The target was the flagellar protein FliT from Priestia taiwanensis, possibly a single domain of it: MGIVQQVYEVTKELHELVDAAYEKDNRDAHIESVEALLEKRDALLEQLEPPYSREERMMGLQIVEMNEHVKVGLQRLKQEVKVDIQQLNKQKQHGQKYRNPYGNTSMDGMFLDKRN

The starting binder was a nanobody (VHH): QVQLVESGGGLVQAGGSLRLSCAVSGRTSSIKAVGWFRQAPGKEREFVAGILKLFELIYVADSAKGRFTISRDNAKNSVYLQMDSLKPEDTALYYCAADVGSWSDKIYRPSKYAYWGQGTQVTVSS

The predicted pose of the binder on its target:
Amino acid sequence: MGIVQQVYEVTKELHELVDAAYEKDNRDAHIESVEALLEKRDALLEQLEPPYSREERMMGLQIVEMNEHVKVGLQRLKQEVKVDIQQLNKQKQHGQKYRNPYGNTSMDGMFLDKRN
Amino acid sequence: QVQLVESGGGLVQAGGSLRLSCAVSGRTSSIKAVGWFRQAPGKEREFVAGILKLFELIYVADSAKGRFTISRDNAKNSVYLQMDSLKPEDTALYYCAADVGSWSDKIYRPSKYAYWGQGTQVTVSS
């Protein structure tokens, strides 16, 4: 499978994952899965080399368009995490524990789109 | 920093052709996209054509499709806009712009671009 096809497949997985519902108890695992796919895609992007065939450029159009939806999904996830942290701070924990109360730091990396 | 200098504008009769050049200098390796925009008197700046470095994708506004061609010469750090079948409606100040941010299919939005040239005038007489 060529590098452009692999970027397509991982971008599709990202889109599906950022749109997927998750339970609050599974939020850390969900975010870890998103971050793993982003790292996998970044490595593939580093392997891209011009020139591109017409077929590769057509797939590239689909990848770029699909990634706009991924960005929206990532922003939605960031906002959900922010709201949940604010709610927990106001209401005291009712016996629930979470290991990592999210600031904006890790979610900001996801929204910066680390392409070089 | 990135610097852009347009050239190639001028006066031409309807039906004629011009080739605009955008010479890019500075930190050219950081560029993700280059776009051509134009602004006619009394109108807002509008997208004409652009090229995204990722996959070398080309985007052309509907008003320019079939008439204008964008191309890139990496050796000269230059981007060209070949303008054929020119119409009086193409009269405008033409700008090139460079984006160093992130890859996006929103290449048509002026807000995507951090660096702009001074513009080159194109005047098409009837």

The site was mostly helical. The binder's CDR2 covered a largely hydrophobic patch including the target's Leu48, Tyr52, Gly60, Leu61, Ile63 and Val64. CDR3 lay over Val64 and the more polar Asn67, Glu68 and Lys71, while CDR1 reached the target's terminal Asn116. Residues are numbered sequentially along each chain, not by an antibody scheme. All structures and binding changes were computed, and none was checked by measurement.

## Variant 1: position 52

The first mutation was leucine 52 to aspartate, at a CDR2 residue that rested against the target's Val64. Following this mutation, the binder was predicted to bind about as tightly as the starting design, which remained the running best. Asp52 found no lasting contact and the binder sat differently, so the tie did not show that the original pose could tolerate a charge here.

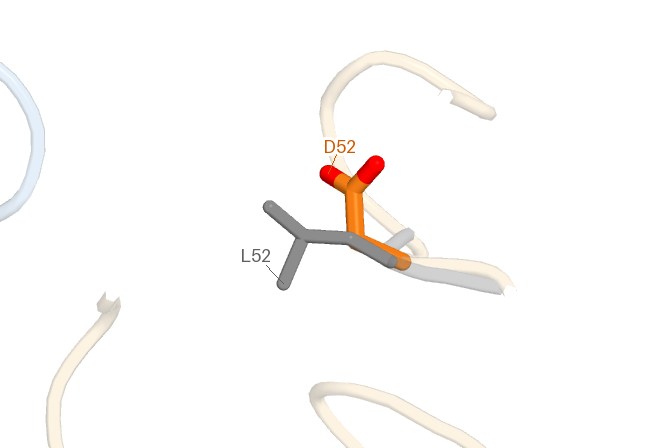
Leucine 52 to aspartate, with the old binder laid onto the new pose, the old side chain gray and the new one orange; target residues, blue in the close-ups, are too distant to be drawn here. Throughout, dashed lines are the polar contacts of just the one model drawn; a bond that most other predictions lack is treated as absent in the text.

## Variant 2: position 104

Serine 104 to lysine replaced a CDR3 residue that hydrogen-bonded to the target's Glu68. In the presence of this mutation, predicted binding appeared greatly diminished. The variant could not be placed reliably on the target. Although lysine complements glutamate in charge, it may have been too long for a spot that suited a small hydroxyl.

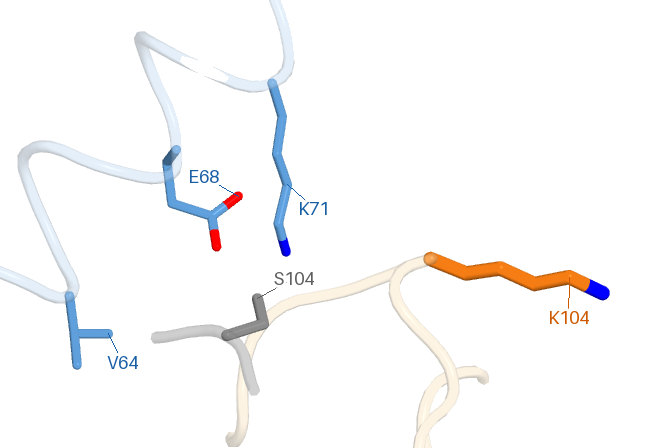
Serine 104 to lysine, laid onto the earlier pose, with the target's Val64, Glu68 and Lys71.

## Variant 3: positions 52 and 104

This variant combined leucine 52 to phenylalanine with serine 104 to aspartate. The old residues touched the target's Val64 and Glu68, respectively. The pair left the binder a far weaker one in the prediction, with no dependable pose. Aspartate might have repelled Glu68, or the ring might have crowded Val64; the effects could not be separated.

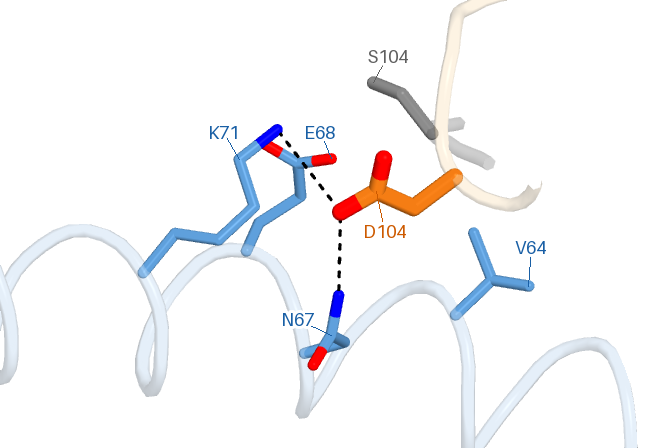
Serine 104 to aspartate, with the target's Val64, Asn67, Glu68 and Lys71.

## Variant 4: position 102

Serine 102 to asparagine altered a CDR3 residue that only grazed the target's Lys71. Following this mutation, the binder was expected to bind more tightly, and the variant became the running best. Asn102 lay against the target's Arg115 and Asn116 and hydrogen-bonded to the Asn116 backbone. The longer amide probably reached a polar tail that serine could not engage well.

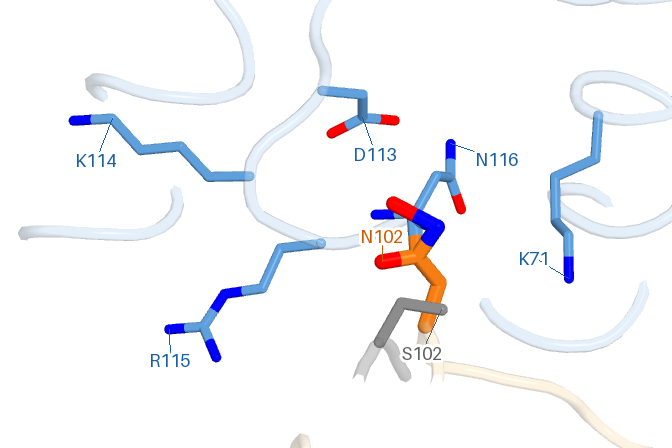
Serine 102 to asparagine, with the target's Lys71 and its tail from Asp113 to Asn116.

## Variant 5: positions 105 and 106

Aspartate 105 to lysine came together with lysine 106 to tyrosine, both in CDR3. Asp105 touched the target's Val64, Glu65 and Glu68, and its backbone hydrogen bond to Glu68 held like charges close together. Lys106 formed a salt bridge with Glu68.

With both mutations present, computed binding appeared enhanced, and both were carried into the running best. Lys105 kept the backbone bond and formed a salt bridge with Glu65, while Tyr106 leaned on Glu68. The binder's Trp103 lost touch with the target's Ile63 and Arg115. Exchanging repulsion for attraction at 105 was a plausible reason for the gain, though this variant could not divide the credit.

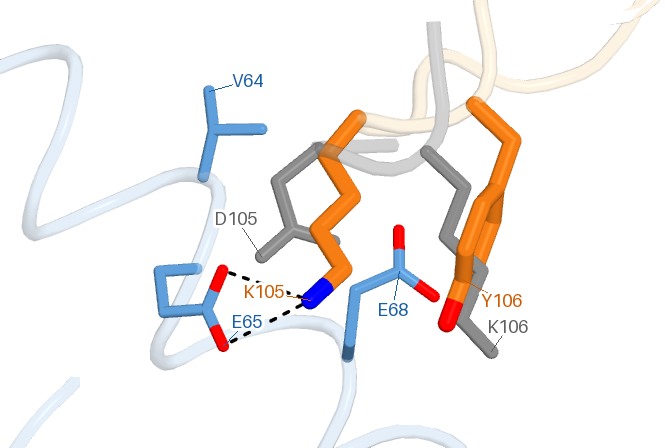
Aspartate 105 to lysine and lysine 106 to tyrosine, with the target's Val64, Glu65 and Glu68.

## Variant 6: position 57

Leucine 57 to proline changed a CDR2 residue nestled among the target's Arg57, Gly60, Leu61 and Val64. The mutation left the binder a much weaker one by prediction. Pro57 retained only Leu61, and new contacts elsewhere with the target's Val7, Leu45 and Ile63 did not compensate. Leucine likely filled the space over Gly60, which has no side chain; proline reaches less far and also constrains the backbone.

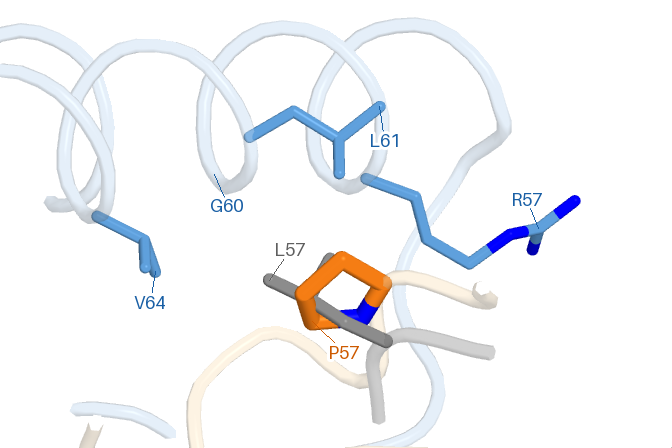
Leucine 57 to proline, with the target's Arg57, Gly60, Leu61 and Val64.

## Variant 7: positions 59 and 105

Tyrosine 59 to threonine was paired with lysine 105 to arginine. Tyr59, in CDR2, covered the target's Leu61, while Lys105 engaged Glu65 and Glu68. Following these mutations, the binder was predicted to bind far less tightly. Thr59 had no stable contact, whereas Arg105 preserved the salt bridge and backbone bond, with its packing shifted from Glu68 to Val64. Uncovering Leu61 seemed the likelier cost, but neither mutation was tested alone.

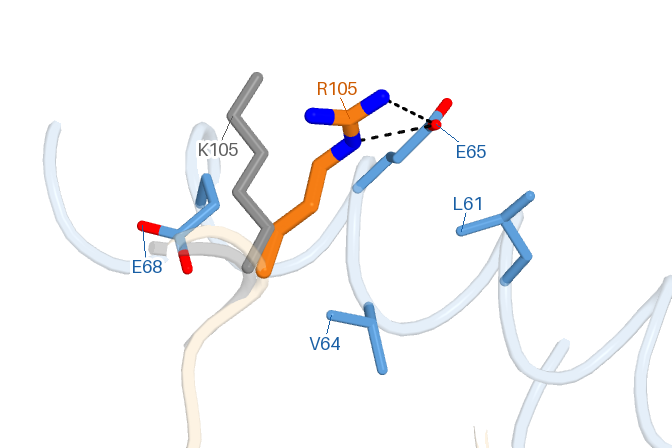
Lysine 105 to arginine, with the target's Leu61, Val64, Glu65 and Glu68.

## Variant 8: position 105

Lysine 105 to glutamine removed the charge that paired with the target's Glu65. In its presence, modelled binding appeared diminished. Gln105 still lay against Glu65 and Glu68 and kept the backbone bond, and the binder's Trp103 regained the target's Arg115, but the salt bridge was gone. This single mutation suggested that the positive charge itself mattered.

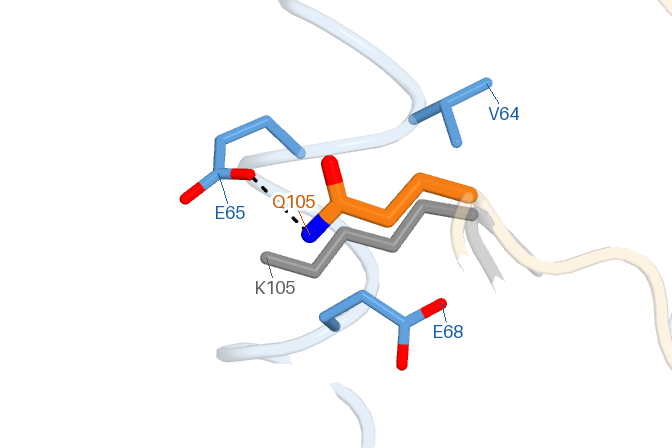
Lysine 105 to glutamine, with the target's Val64, Glu65 and Glu68.

## Variant 9: positions 102 and 105

Asparagine 102 to serine and lysine 105 to aspartate restored starting residues while keeping Tyr106. In the running best, Asn102 touched the target's Asn116 and Lys105 bridged to Glu65. The mutations left a much weaker predicted binder. Ser102 hardly reached Asn116, and Asp105 left the glutamates for a salt bridge with the target's Lys71, to which the binder's Trp103 lost its backbone bond. Tyr106 evidently could not sustain the earlier gains alone.

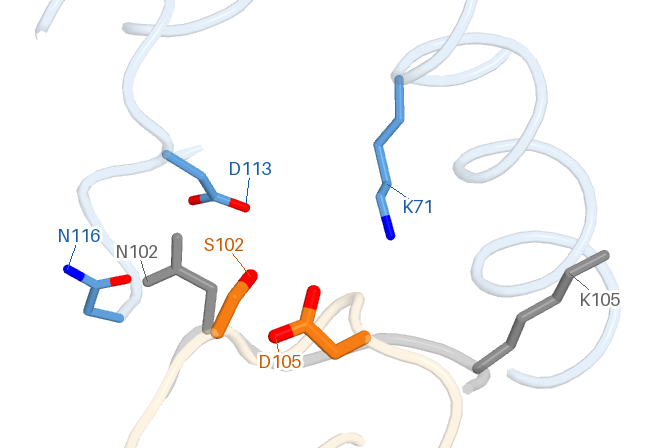
Lysine 105 to aspartate and asparagine 102 to serine, with the old binder laid onto the new pose and the target's Lys71, Asp113 and Asn116.

## Variant 10: positions 102 and 105

Asparagine 102 to tyrosine and lysine 105 to histidine replaced the same partners of the target's Asn116 and Glu65. Following these mutations, the binder was computed to bind much less tightly. Tyr102 lay against the target's Leu45 and Arg115 instead. His105, usually neutral, touched both glutamates without the salt bridge or backbone bond, and the binder's Leu52 came off Val64. The added packing apparently did not repay these losses, though either mutation could have been responsible.

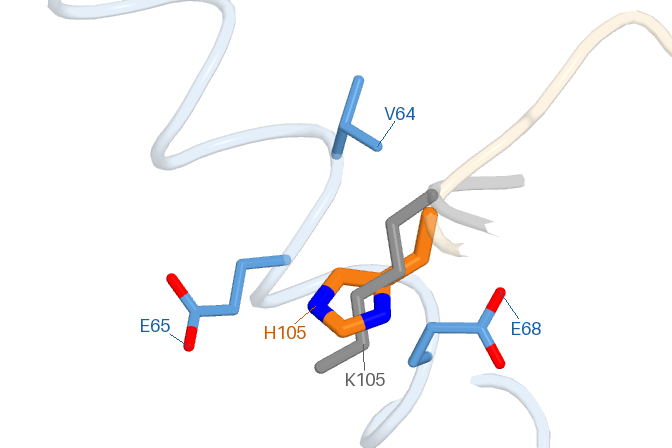
Lysine 105 to histidine, with the target's Val64, Glu65 and Glu68.

## Variant 11: positions 52 and 57

Leucine 52 to tyrosine accompanied leucine 57 to valine. Both leucines touched the target's Val64, and Leu57 also met Arg57, Gly60 and Leu61. In the presence of the pair, predicted binding appeared sharply diminished, and no credible pose emerged. Enlarging one side chain while shortening the other may have spoiled the fit around Val64.

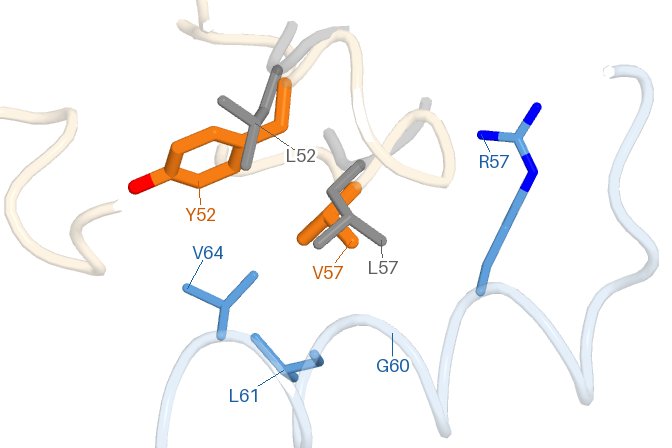
Leucine 57 to valine and leucine 52 to tyrosine, with the target's Arg57, Gly60, Leu61 and Val64.

## Variant 12: position 102

Asparagine 102 to glycine removed the side chain resting on the target's Asn116. This left the binder a weaker one in the model. Gly102 held no consistent contact, and the binder's Leu52 again lost Val64. As with serine, the residue was probably too small to hold the target's tail, and glycine may also have loosened CDR3.

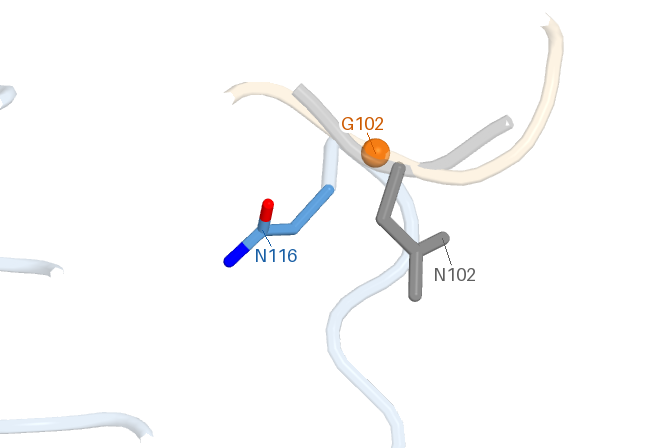
Asparagine 102 to glycine, with the target's Asn116.

## Variant 13: position 103

Tryptophan 103 to tyrosine changed a CDR3 residue that sat against the target's Arg41, Val64, Asn67 and Asn116, with backbone hydrogen bonds to Lys71 and Asn116. Following this mutation, the binder was expected to bind less tightly. Tyr103 kept the Lys71 bond but otherwise engaged the target's Leu112 and Asp113, and the binder's Leu52 slipped off Val64. The smaller ring seemed unable to span the helical surface as the indole had.

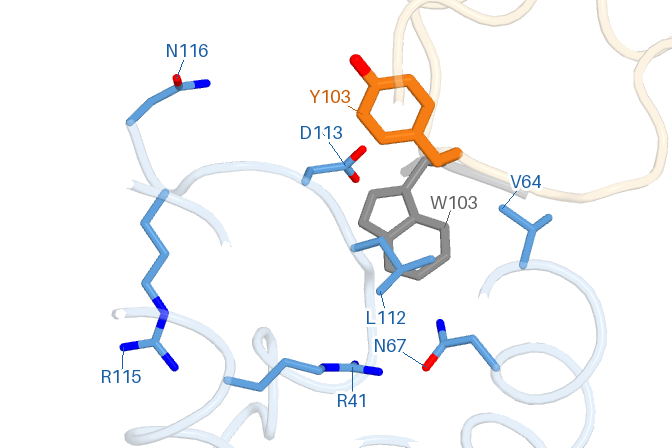
Tryptophan 103 to tyrosine, with the target's Arg41, Val64, Asn67, Leu112, Asp113, Arg115 and Asn116.

## Variant 14: positions 57 and 102

Leucine 57 to tyrosine was combined with asparagine 102 to isoleucine. The old residues met the target's patch around Gly60 and its Asn116, respectively. With these mutations, computed binding appeared greatly diminished. No trustworthy pose was available to explain it, but tyrosine may have overfilled the patch, and isoleucine offered no polar group to the tail.

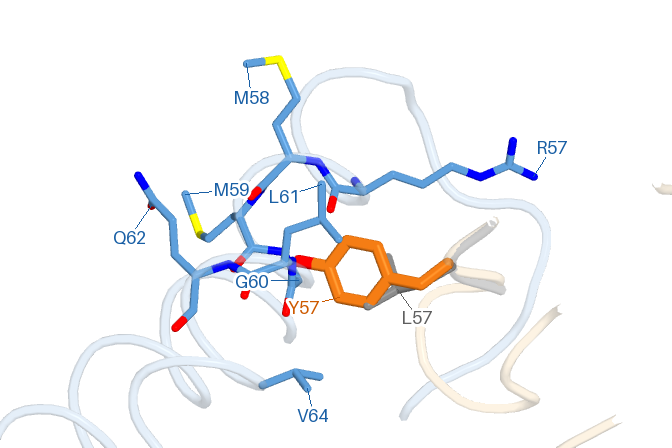
Leucine 57 to tyrosine, laid onto the earlier pose, with the target's Arg57 through Gln62 and Val64.

## Variant 15: position 56

Glutamate 56 to lysine reversed the charge of a CDR2 residue lying against the target's Tyr52. The mutation left the binder a far weaker one by prediction. Lys56 made no persistent contact, and the pose changed. Glu56 had shown no salt bridge, so its contacts did not explain so large a loss.

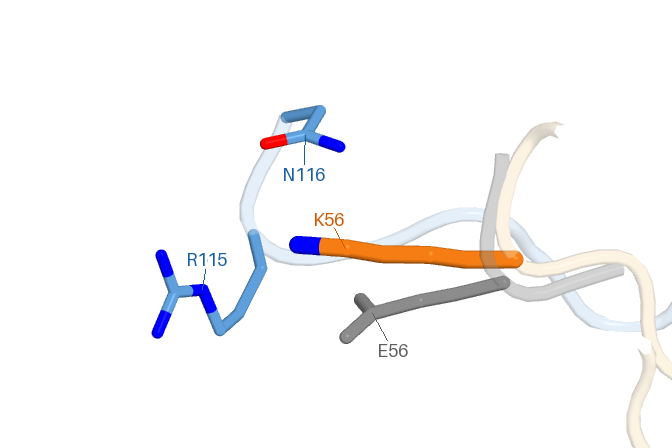
Glutamate 56 to lysine, with the old binder laid onto the new pose and the target's Arg115 and Asn116.

## The final design

The best design overall was variant 5, carrying serine 102 to asparagine, aspartate 105 to lysine and lysine 106 to tyrosine. It was predicted to bind far better than the start, with a confidently modelled interface.

Its sequence was: QVQLVESGGGLVQAGGSLRLSCAVSGRTSSIKAVGWFRQAPGKEREFVAGILKLFELIYVADSAKGRFTISRDNAKNSVYLQMDSLKPEDTALYYCAADVGNWSKYIYRPSKYAYWGQGTQVTVSS

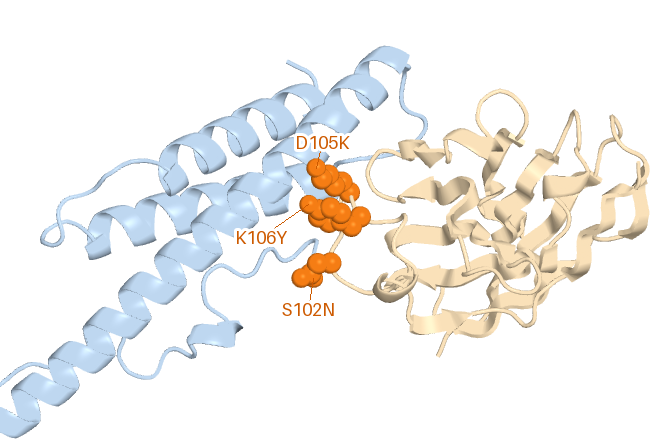
The whole final complex, with the target pale blue, the binder pale orange and the side chains that differ from the start as orange spheres.

## What the predictions favored

On CDR2, the predictions favored closely fitted hydrophobic side chains: Leu57 over the target's Gly60 and Leu61, with Leu52 on Val64 and Tyr59 on Leu61, though the evidence for those two was less direct. Glutamate was preferred to lysine at 56. The binder's Phe55, never mutated, covered the target's Val4, Leu48, Tyr52, Gly60 and Ile63.

On CDR3, they favored a medium-sized polar residue at 102 for the target's Asn116, a broad tryptophan at 103, a small serine at 104 and a positive lysine at 105 facing Glu65. Tyr106 lay against Glu68, but its own benefit was not established.

The predictions argued against proline at 57, shrinking 102 or 103, lysine at 104, and neutral or acidic residues at 105. Aromatic rings at 52 or 57 also fared badly, although only alongside other mutations.